Designing a minibinder against a PadR domain protein

The target is the transcription regulator PadR N-terminal domain-containing protein from a Planctomycetota bacterium.

Target sequence: MFYQQIIKGTIKFVILSMLEGREMYGYELIQTVNRKTKGFFEWRQSAVYTTLHKMEEAGLIKSRWKSAGATRKRKYYYLAAKGRQLLIANRTEWLTFSRCMNRLVINT

Starting binder sequence: SLSYFILQHLIIIAANDKLYKKMLKELKKEGAPKMISDLKFLYKMTKKFKKGKISEKELVKEIKKKVDVDEDEAKDMLEIMKEL

Structure prediction before any mutation:
């Protein structure tokens, strides 16, 4: 319960981070997160796609269709300018928070 | 503006008076006025909720007014407060 709520809170920040300097399709995002965390973050596909839709509606990301073979198209996502600005701000806030937490919890 | 992930952790800190005071000191050293404001707000709301002075519905409403979260996120924050 508590653990699942933390996982929900990370989806948007992780998507922004993964799209820095590249584009990815939805399933690729899910697989990459699972691989990088060794299954620690197991997001439902529906939750990831819902978050992607909300982020696109908010102007944080954009999408375009690209060929993924002779007959196949995939919807690729990439950061919009607003999304890049939010990523930078979130990283700054994360670094500040992490230093404080280290002093609070680790370096007591 | 503040990452929802960070807000979830601030709730945990705000539920413990000693942790709250220590984190507030550290945030002041860093010069983080937005995080200080959010931490103080969550401390106040956690106290009201534990004393039964604010309903679940009212708490969700106050969270949405103060921080940039949607209805589902505010409800998730409420659920964290209920576990603490």
């Amino acid at each position: 319960m508590f653990y699942q709520q933390i996982i929900k809170g990370t989806i948007k920040f992780v998507i922004l981070s993964m799209l820095e300097g590249r584009e990815m399709y939805g399933y690729e995002l899910i697989q990459t997160v699972n691989r990088k965390t060794k299954g620690f973050f197991e997001w439902r596909q529906s939750a990831v796609y819902t978050t992607l839709h909300k982020m696109e509606e908010a102007g944080l990301i954009k999408s375009r269709w690209k060929s993924a073979g002779a007959t196949r198209k995939r919807k690729y996502y990439y950061l919009a300018a607003k999304g890049r600005q939010l990523l930078i701000a979130n990283r700054t806030e994360w670094l500040t928070f992490s230093r404080c937490m280290n002093r609070l919890v680790i370096n007591t | 503006s503040l990452s929802y992930f960070i807000l979830q952790h601030l709730i945990i800190i705000a539920a413990n008076d000693k942790l709250y005071k220590k984190m507030l000191k550290e945030l002041k050293k860093e010069g983080a006025p937005k995080m200080i404001s959010d931490l103080k707000f969550l401390y106040k709301m956690t106290k009201k909720f534990k004393k039964g002075k604010i309903s679940e519905k009212e708490l969700v409403k106050e969270i949405k007014k103060k921080v940039d979260v949607d209805e589902d996120e505010a409800k998730d924050m409420l659920e964290i407060m209920k576990e603490l």

All structures and binding outcomes here are computed predictions, and none is measured in an experiment.

1. In this design, Ser3Pro, Tyr4Gln and Lys34Met are predicted to make the binder much stickier toward the target than the starting sequence. In the binder's opening loop, Pro3 trades serine's backbone hydrogen bond to target Glu93 for packing against target Asn90. Binder Gln4 meets target Gly9 as tyrosine does, while binder Met34 only grazes target Glu93. Binder Ser1 gains a backbone hydrogen bond to target Asn90, and binder Phe5 gains one to target Gly9 and reaches target Phe13. Proline's rigidity may position this segment, though this design cannot separate the three mutations. It becomes the working design.

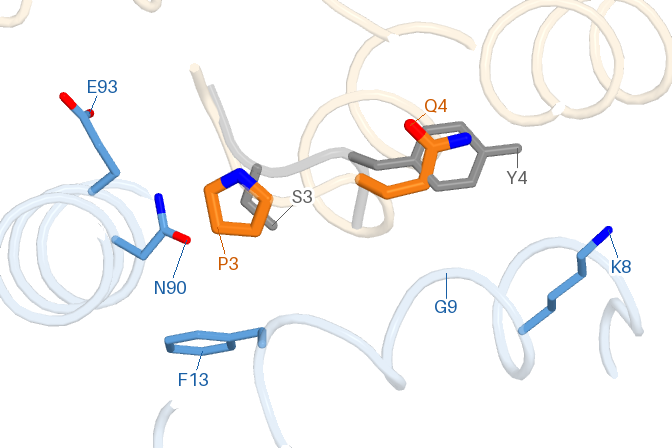
Ser3Pro and Tyr4Gln, with old side chains gray, new ones orange, and target Lys8, Gly9, Phe13, Asn90 and Glu93 blue. Each close-up shows one of several predicted models, with close polar atoms joined by dashes; the text follows the consensus of the predictions, so the two can differ.

2. Ile13Leu with Glu79Lys — predicted call: better. On binder helix 1, residue 13 shifts its faint contacts from target Phe97 and Met101 to Met101 and Leu104. On helix 5, Lys79 sits more loosely against target Gln5 than glutamate does, while binder Glu73 gains a salt bridge to target Lys12. Neither new side chain's own contacts explain the gain. Both mutations are carried forward.

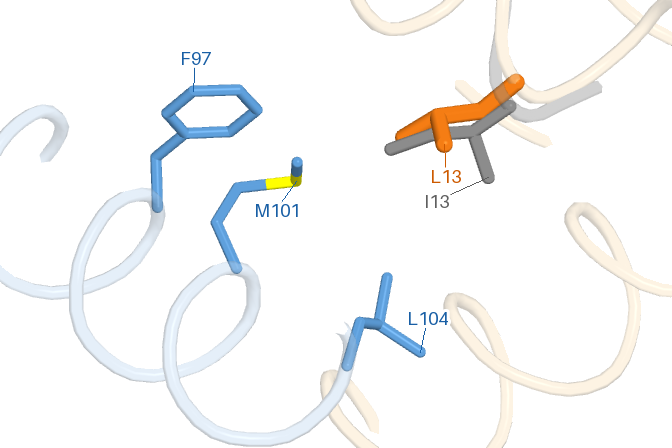
Ile13Leu beside target Phe97, Met101 and Leu104.

3. Compared with the working design, Gln8Asn, Glu30Tyr and Glu83Met are predicted to reduce affinity greatly. Glu30, on binder helix 2, forms salt bridges with target Arg99 and Arg103, which neutral tyrosine cannot replace. Binder residue 8 moves its hydrogen bond from the backbone of target Gln5 to that of Ile6, and binder residue 83 leaves target Met1 for Gln5. Lost charge pairing is a plausible cause. None of the mutations is kept.

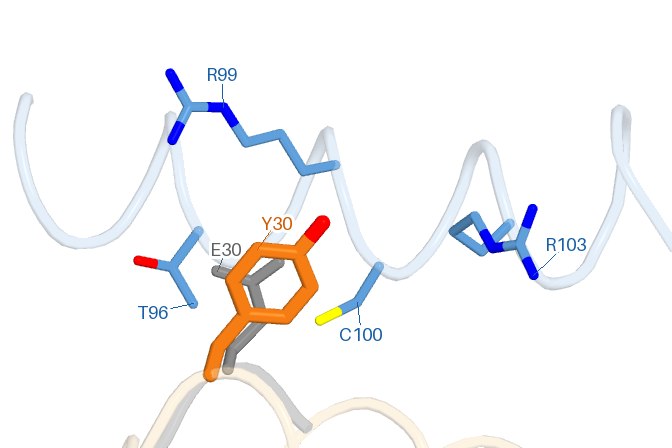
Glu30Tyr beside target Thr96, Arg99, Cys100 and Arg103.

4. Here Leu2Ile, Phe5Pro and His9Met render the modelled binder less sticky. Phe5, on binder helix 1, lies against target Gly9, Thr10, Phe13 and Trp94. Proline reaches neither aromatic ring and, lacking an amide hydrogen, loses the backbone hydrogen bond to target Gly9, which makes it the likeliest culprit. Binder Ile2 still meets target Glu93, and binder Met9 keeps target Phe97 but leaves target Ile6. The working design stands.

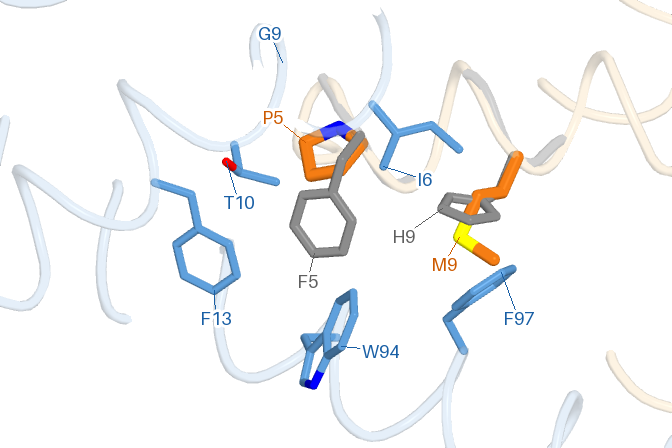
Phe5Pro and His9Met beside target Ile6, Gly9, Thr10, Phe13, Trp94 and Phe97.

5. Pro3Ser — predicted call: far worse. The restored serine only brushes target Asn90 and Glu93. Binder Ser1 loses its hydrogen bond to target Asn90, and binder Phe5 loses its packing against target Gly9 and Phe13. This reversal isolates the proline's value and suggests that it works by holding its neighbours in place. The binder keeps Pro3.

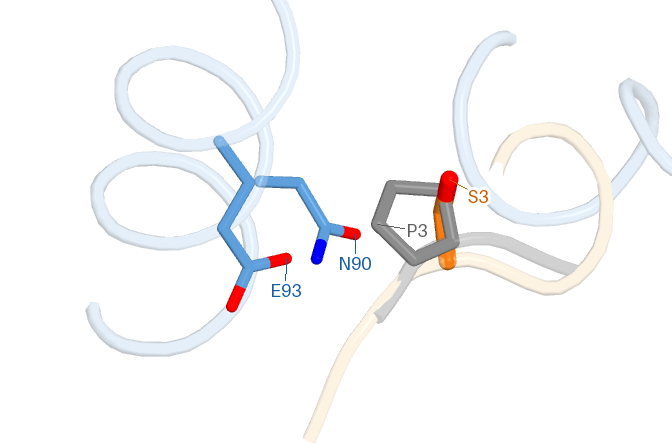
Pro3Ser beside target Asn90 and Glu93.

6. Relative to the working design, Gln8Asn, Met23Val and Glu30Asp are expected to reduce affinity sharply. Met23, on binder helix 2, spans target Phe97, Cys100, Met101 and Leu104, whereas valine reaches only the last. Binder Asp30 keeps both salt bridges and binder Asn8 keeps its hydrogen bond, but both lose their packing. All three side chains are shorter, which probably leaves the interface underfilled. The design is dropped.

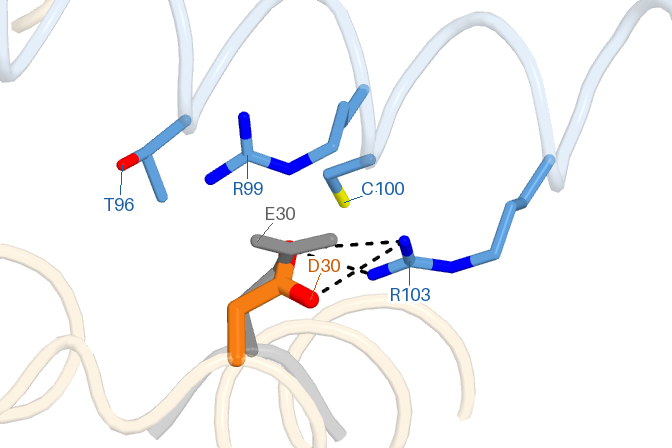
Glu30Asp beside target Thr96, Arg99, Cys100 and Arg103.

7. On its own, His9Met is predicted to make the binder stickier. Residue 9, on binder helix 1, gives up target Ile6 but stays against target Phe97. Binder Pro3, Leu10 and Leu13 gain packing against target Phe13, Phe97 and Met101, respectively. Flexible, nonpolar methionine probably suits this hydrophobic patch better than polar histidine, so the loss in design 4 likely comes from its other mutations. Met9 joins the working design.

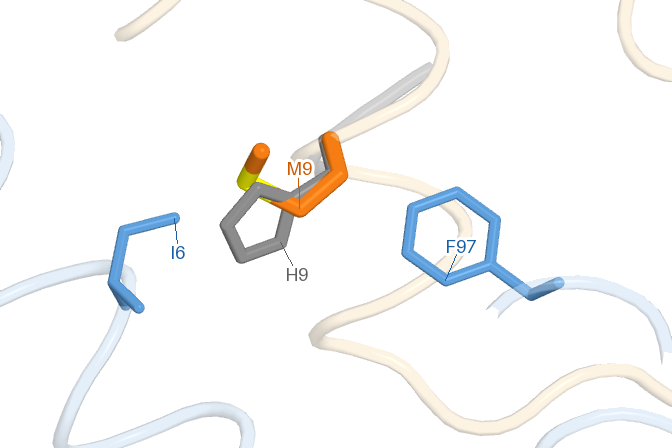
His9Met beside target Ile6 and Phe97.

8. Lys22Arg — predicted call: about the same. Both side chains extend from binder helix 2 to rest against target Leu104. Each offers a long carbon stem and a positive tip, and arginine finds no new partner. The binder keeps Lys22.

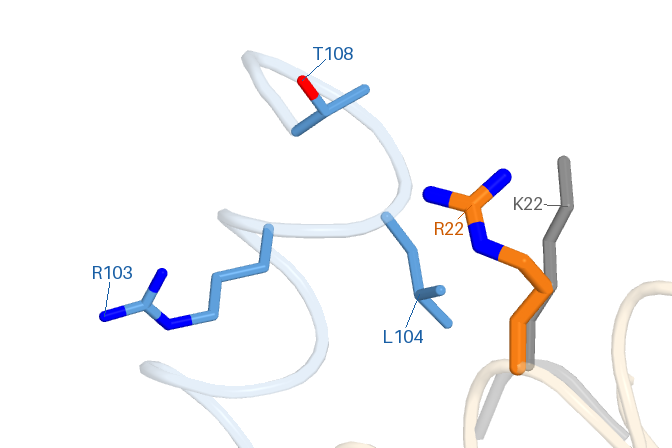
Lys22Arg beside target Arg103, Leu104 and Thr108.

9. Against the working design, Pro3Asn, Ile12Tyr and Leu27Phe are predicted to lower affinity greatly. Binder Asn3 only skims target Phe13 and Asn90, binder Phe5 loses target Phe13, and binder Gln8 loses its hydrogen bond to target Gln5. Tyr12, on binder helix 1, finds no lasting contact, although Phe27, on helix 2, adds target Phe97. Removing the proline may explain much of the loss, as in design 5. Nothing is carried forward.

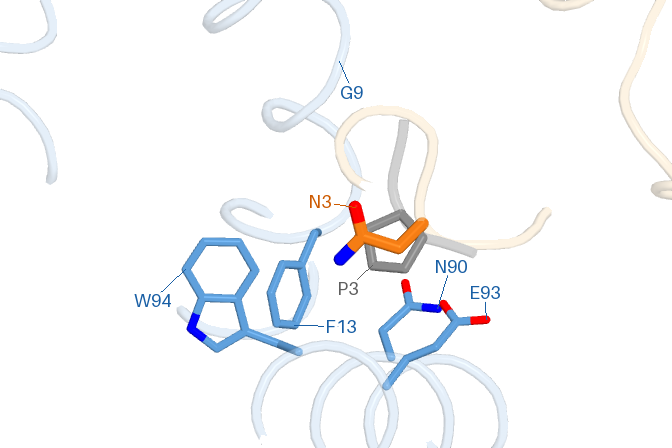
Pro3Asn beside target Gly9, Phe13, Asn90, Glu93 and Trp94.

10. Together, Lys22Arg, Thr46Tyr and Val67Leu leave the modelled binder about as sticky as before. Binder Arg22 again rests against target Leu104. Positions 46 and 67, on binder helices 3 and 4, hold no contact with the target before or after, so their added bulk appears to offer it nothing. The working design is unchanged.

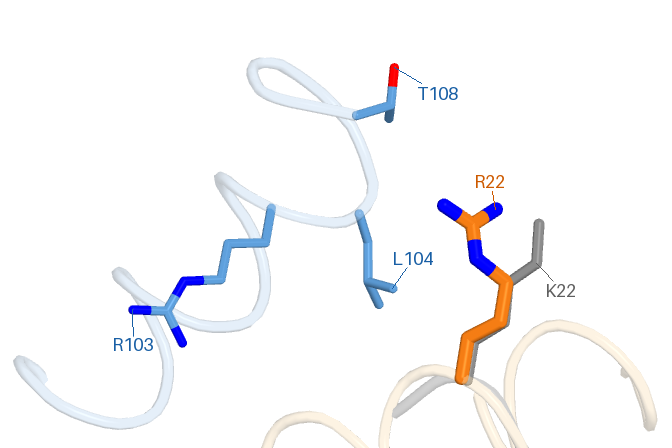
Lys22Arg near target Arg103, Leu104 and Thr108.

11. Asp76Asn with Ile80Thr — predicted call: worse. Both sit on binder helix 5. Neutral asparagine loses the salt bridge to target Lys8, and the smaller, more polar threonine keeps target Phe2 but leaves Gln5. Binder Gln8 also loses its hold on target Gln5 and Ile6. New hydrogen bonds elsewhere apparently do not compensate. Either mutation could be responsible, and neither is kept.

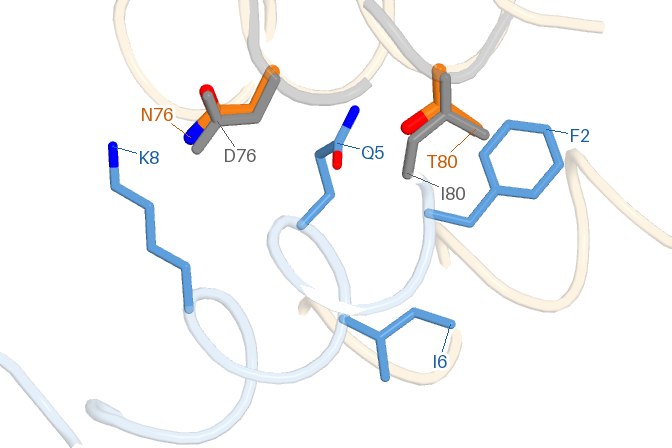
Asp76Asn and Ile80Thr beside target Phe2, Gln5, Ile6 and Lys8.

12. Pro3Ser, now compared with a working design carrying Met9, is predicted to reduce affinity greatly. Proline's packing against target Phe13 and Asn90 gives way to faint contacts with Asn90 and Glu93. Binder Ser1, Phe5 and Ile6 lose contacts with target Asn90, Phe13 and Trp94, respectively. Once more the disturbance spreads beyond the mutated residue, and the proline stays.

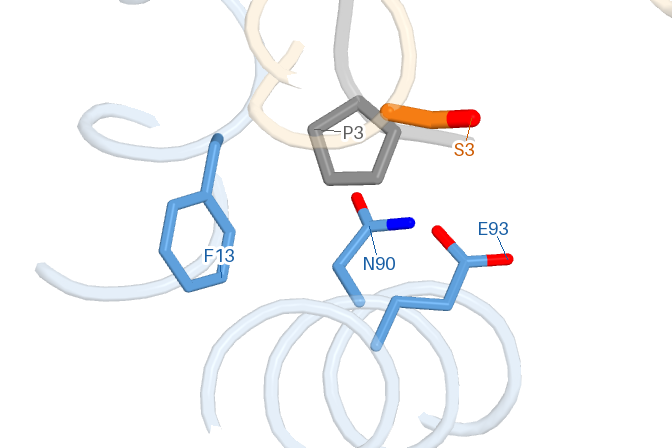
Pro3Ser beside target Phe13, Asn90 and Glu93.

13. In this design, Asp70Lys and Lys79Leu are predicted to render the binder far less sticky. Asp70, in the binder loop before helix 5, forms a salt bridge with target Lys54. Lysine there loses the contact and may be repelled by the like charge. At binder position 79, leucine only grazes target Gln5, where lysine packs. The charge reversal is the likelier cause, though it is not tested alone. Both mutations are discarded.

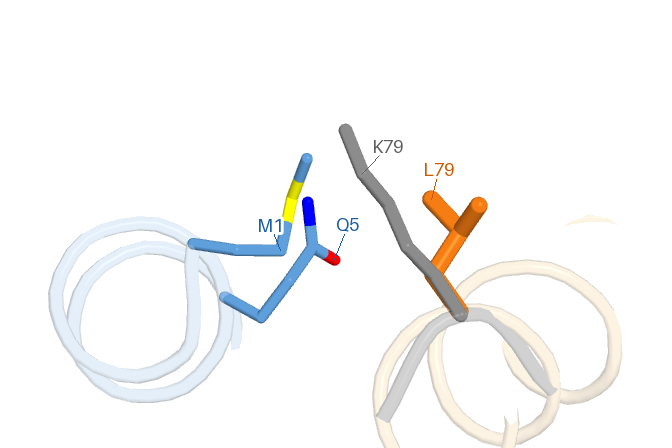
Lys79Leu beside target Met1 and Gln5.

14. Leu39Phe — predicted call: no real difference. Neither side chain at this position on binder helix 3 stays in contact with the target. Binder Glu30 gains packing against target Cys100 while binder Lys22 loses target Leu104, with no evident net effect. The binder keeps Leu39.

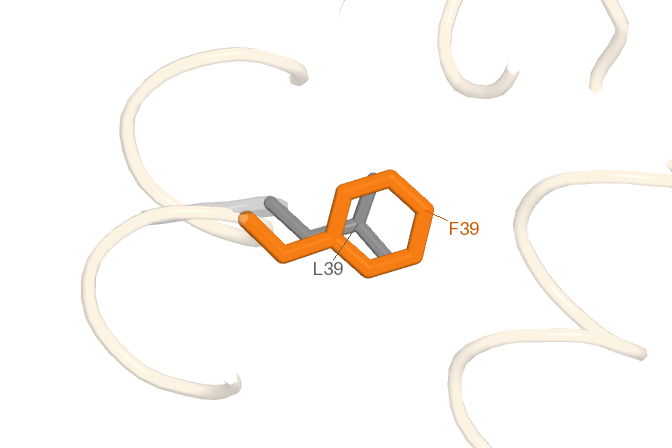
Leu39Phe, with no target residue close enough to draw.

15. Glu62Lys, compared with the working design, is expected to roughly preserve affinity. Neither residue at this site on binder helix 4 engages the target, so this charge reversal, unlike the one at position 70, breaks no bridge across the interface. It is not adopted.

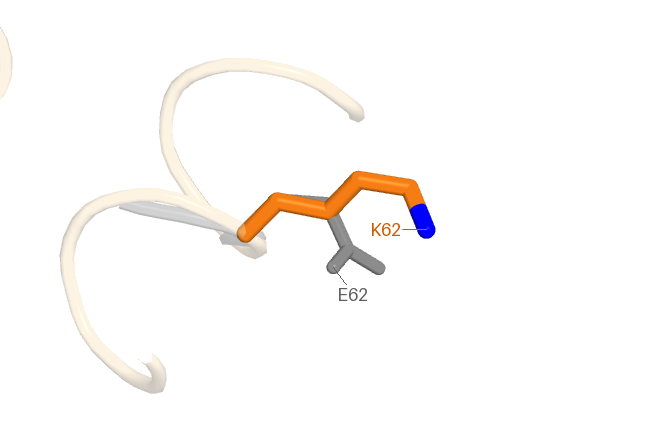
Glu62Lys, with no target residue close enough to draw.

16. Here Lys22Arg and Leu84Ala make the modelled binder neither clearly more nor less sticky. Binder Arg22 keeps the contact with target Leu104. At the binder's C-terminus, alanine is too short to keep leucine's contact with target Phe2, which therefore seems to contribute little. The working design stands.

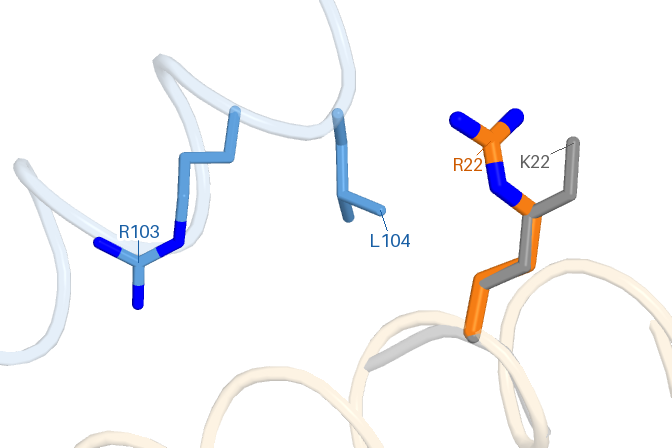
Lys22Arg beside target Arg103 and Leu104.

17. Leu2Arg, Glu30Asp and Met34His — predicted call: worse. Binder Arg2 adds a salt bridge to target Glu93, while binder His34 loses methionine's faint contact there. Binder Asp30 keeps both arginine bridges but shifts its packing from target Thr96 to Cys100, and binder Pro3 slips off target Phe13. Disturbed packing may outweigh the new bridge, but no single mutation can be blamed. None is kept.

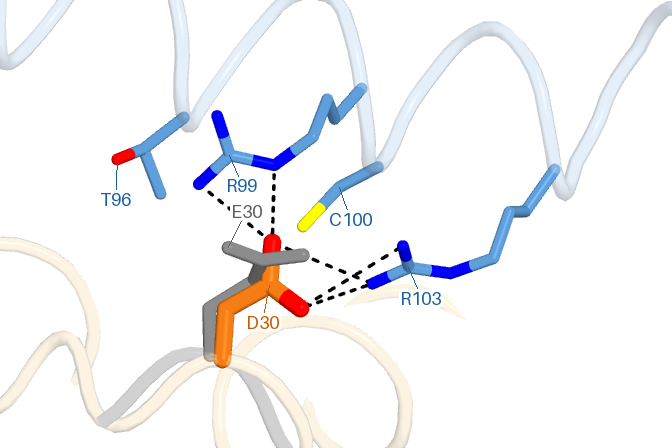
Glu30Asp near target Thr96, Arg99, Cys100 and Arg103.

18. Relative to the working design, Lys18Glu is predicted to leave affinity about the same. This position on binder helix 2 has no lasting target contact with either charge. Binder Glu30 gains packing against target Arg99 without evident benefit, and the mutation is set aside.

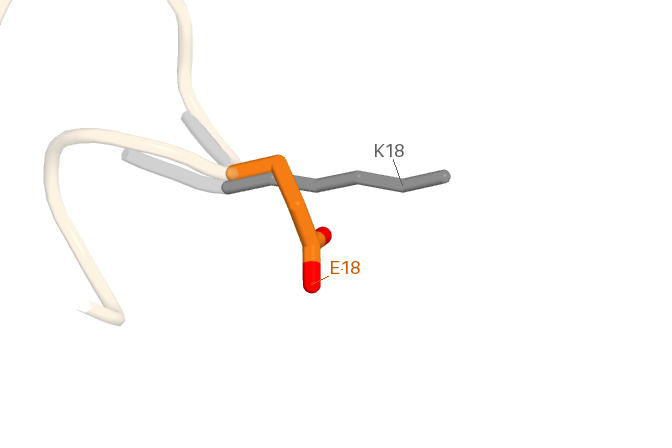
Lys18Glu, with no target residue close enough to draw.

The best overall is design 7, which carries Ser3Pro, Tyr4Gln, His9Met, Ile13Leu, Lys34Met and Glu79Lys. It is predicted to bind far better than the starting sequence, and its interface is modelled with confidence.

Final binder sequence: SLPQFILQMLIILAANDKLYKKMLKELKKEGAPMMISDLKFLYKMTKKFKKGKISEKELVKEIKKKVDVDEDEAKDMLKIMKEL

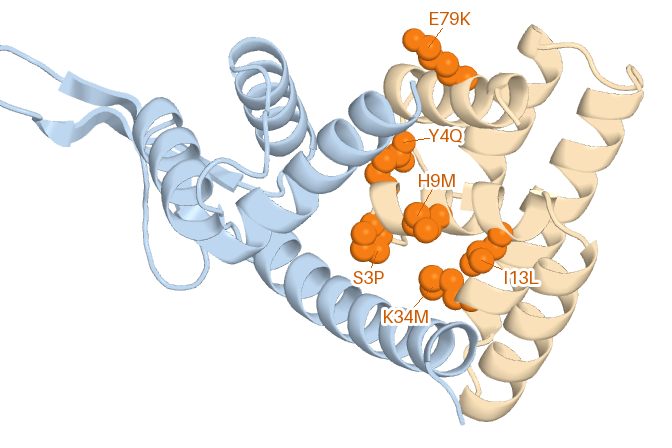
The final complex, with the target pale blue, the binder pale orange and side chains that differ from the start as orange spheres.

The predictions favor a binder with a rigid opening loop leading into a largely nonpolar helix face. Single mutations give the firmest evidence, supporting proline at binder position 3, against target Phe13 and Asn90, and methionine over histidine at position 9, against target Phe97. Combined mutations suggest keeping an aromatic ring and a backbone hydrogen bond at binder position 5, by target Gly9, Phe13 and Trp94. They also point to a long nonpolar side chain at 23, across target Phe97, Cys100 and Leu104, and to glutamine at 8 and isoleucine at 80, both by target Gln5.

Around this core, the predictions favor acidic side chains facing the target's positive charges, although none is tested alone: binder Glu30 with target Arg99 and Arg103, binder Asp70 with target Lys54, and binder Asp76 with target Lys8. They disfavor replacing binder Pro3, shortening the central side chains, and neutralizing or reversing those acids. The mutations tried at binder positions 18, 22, 39, 46, 62, 67 and 84 make little predicted difference.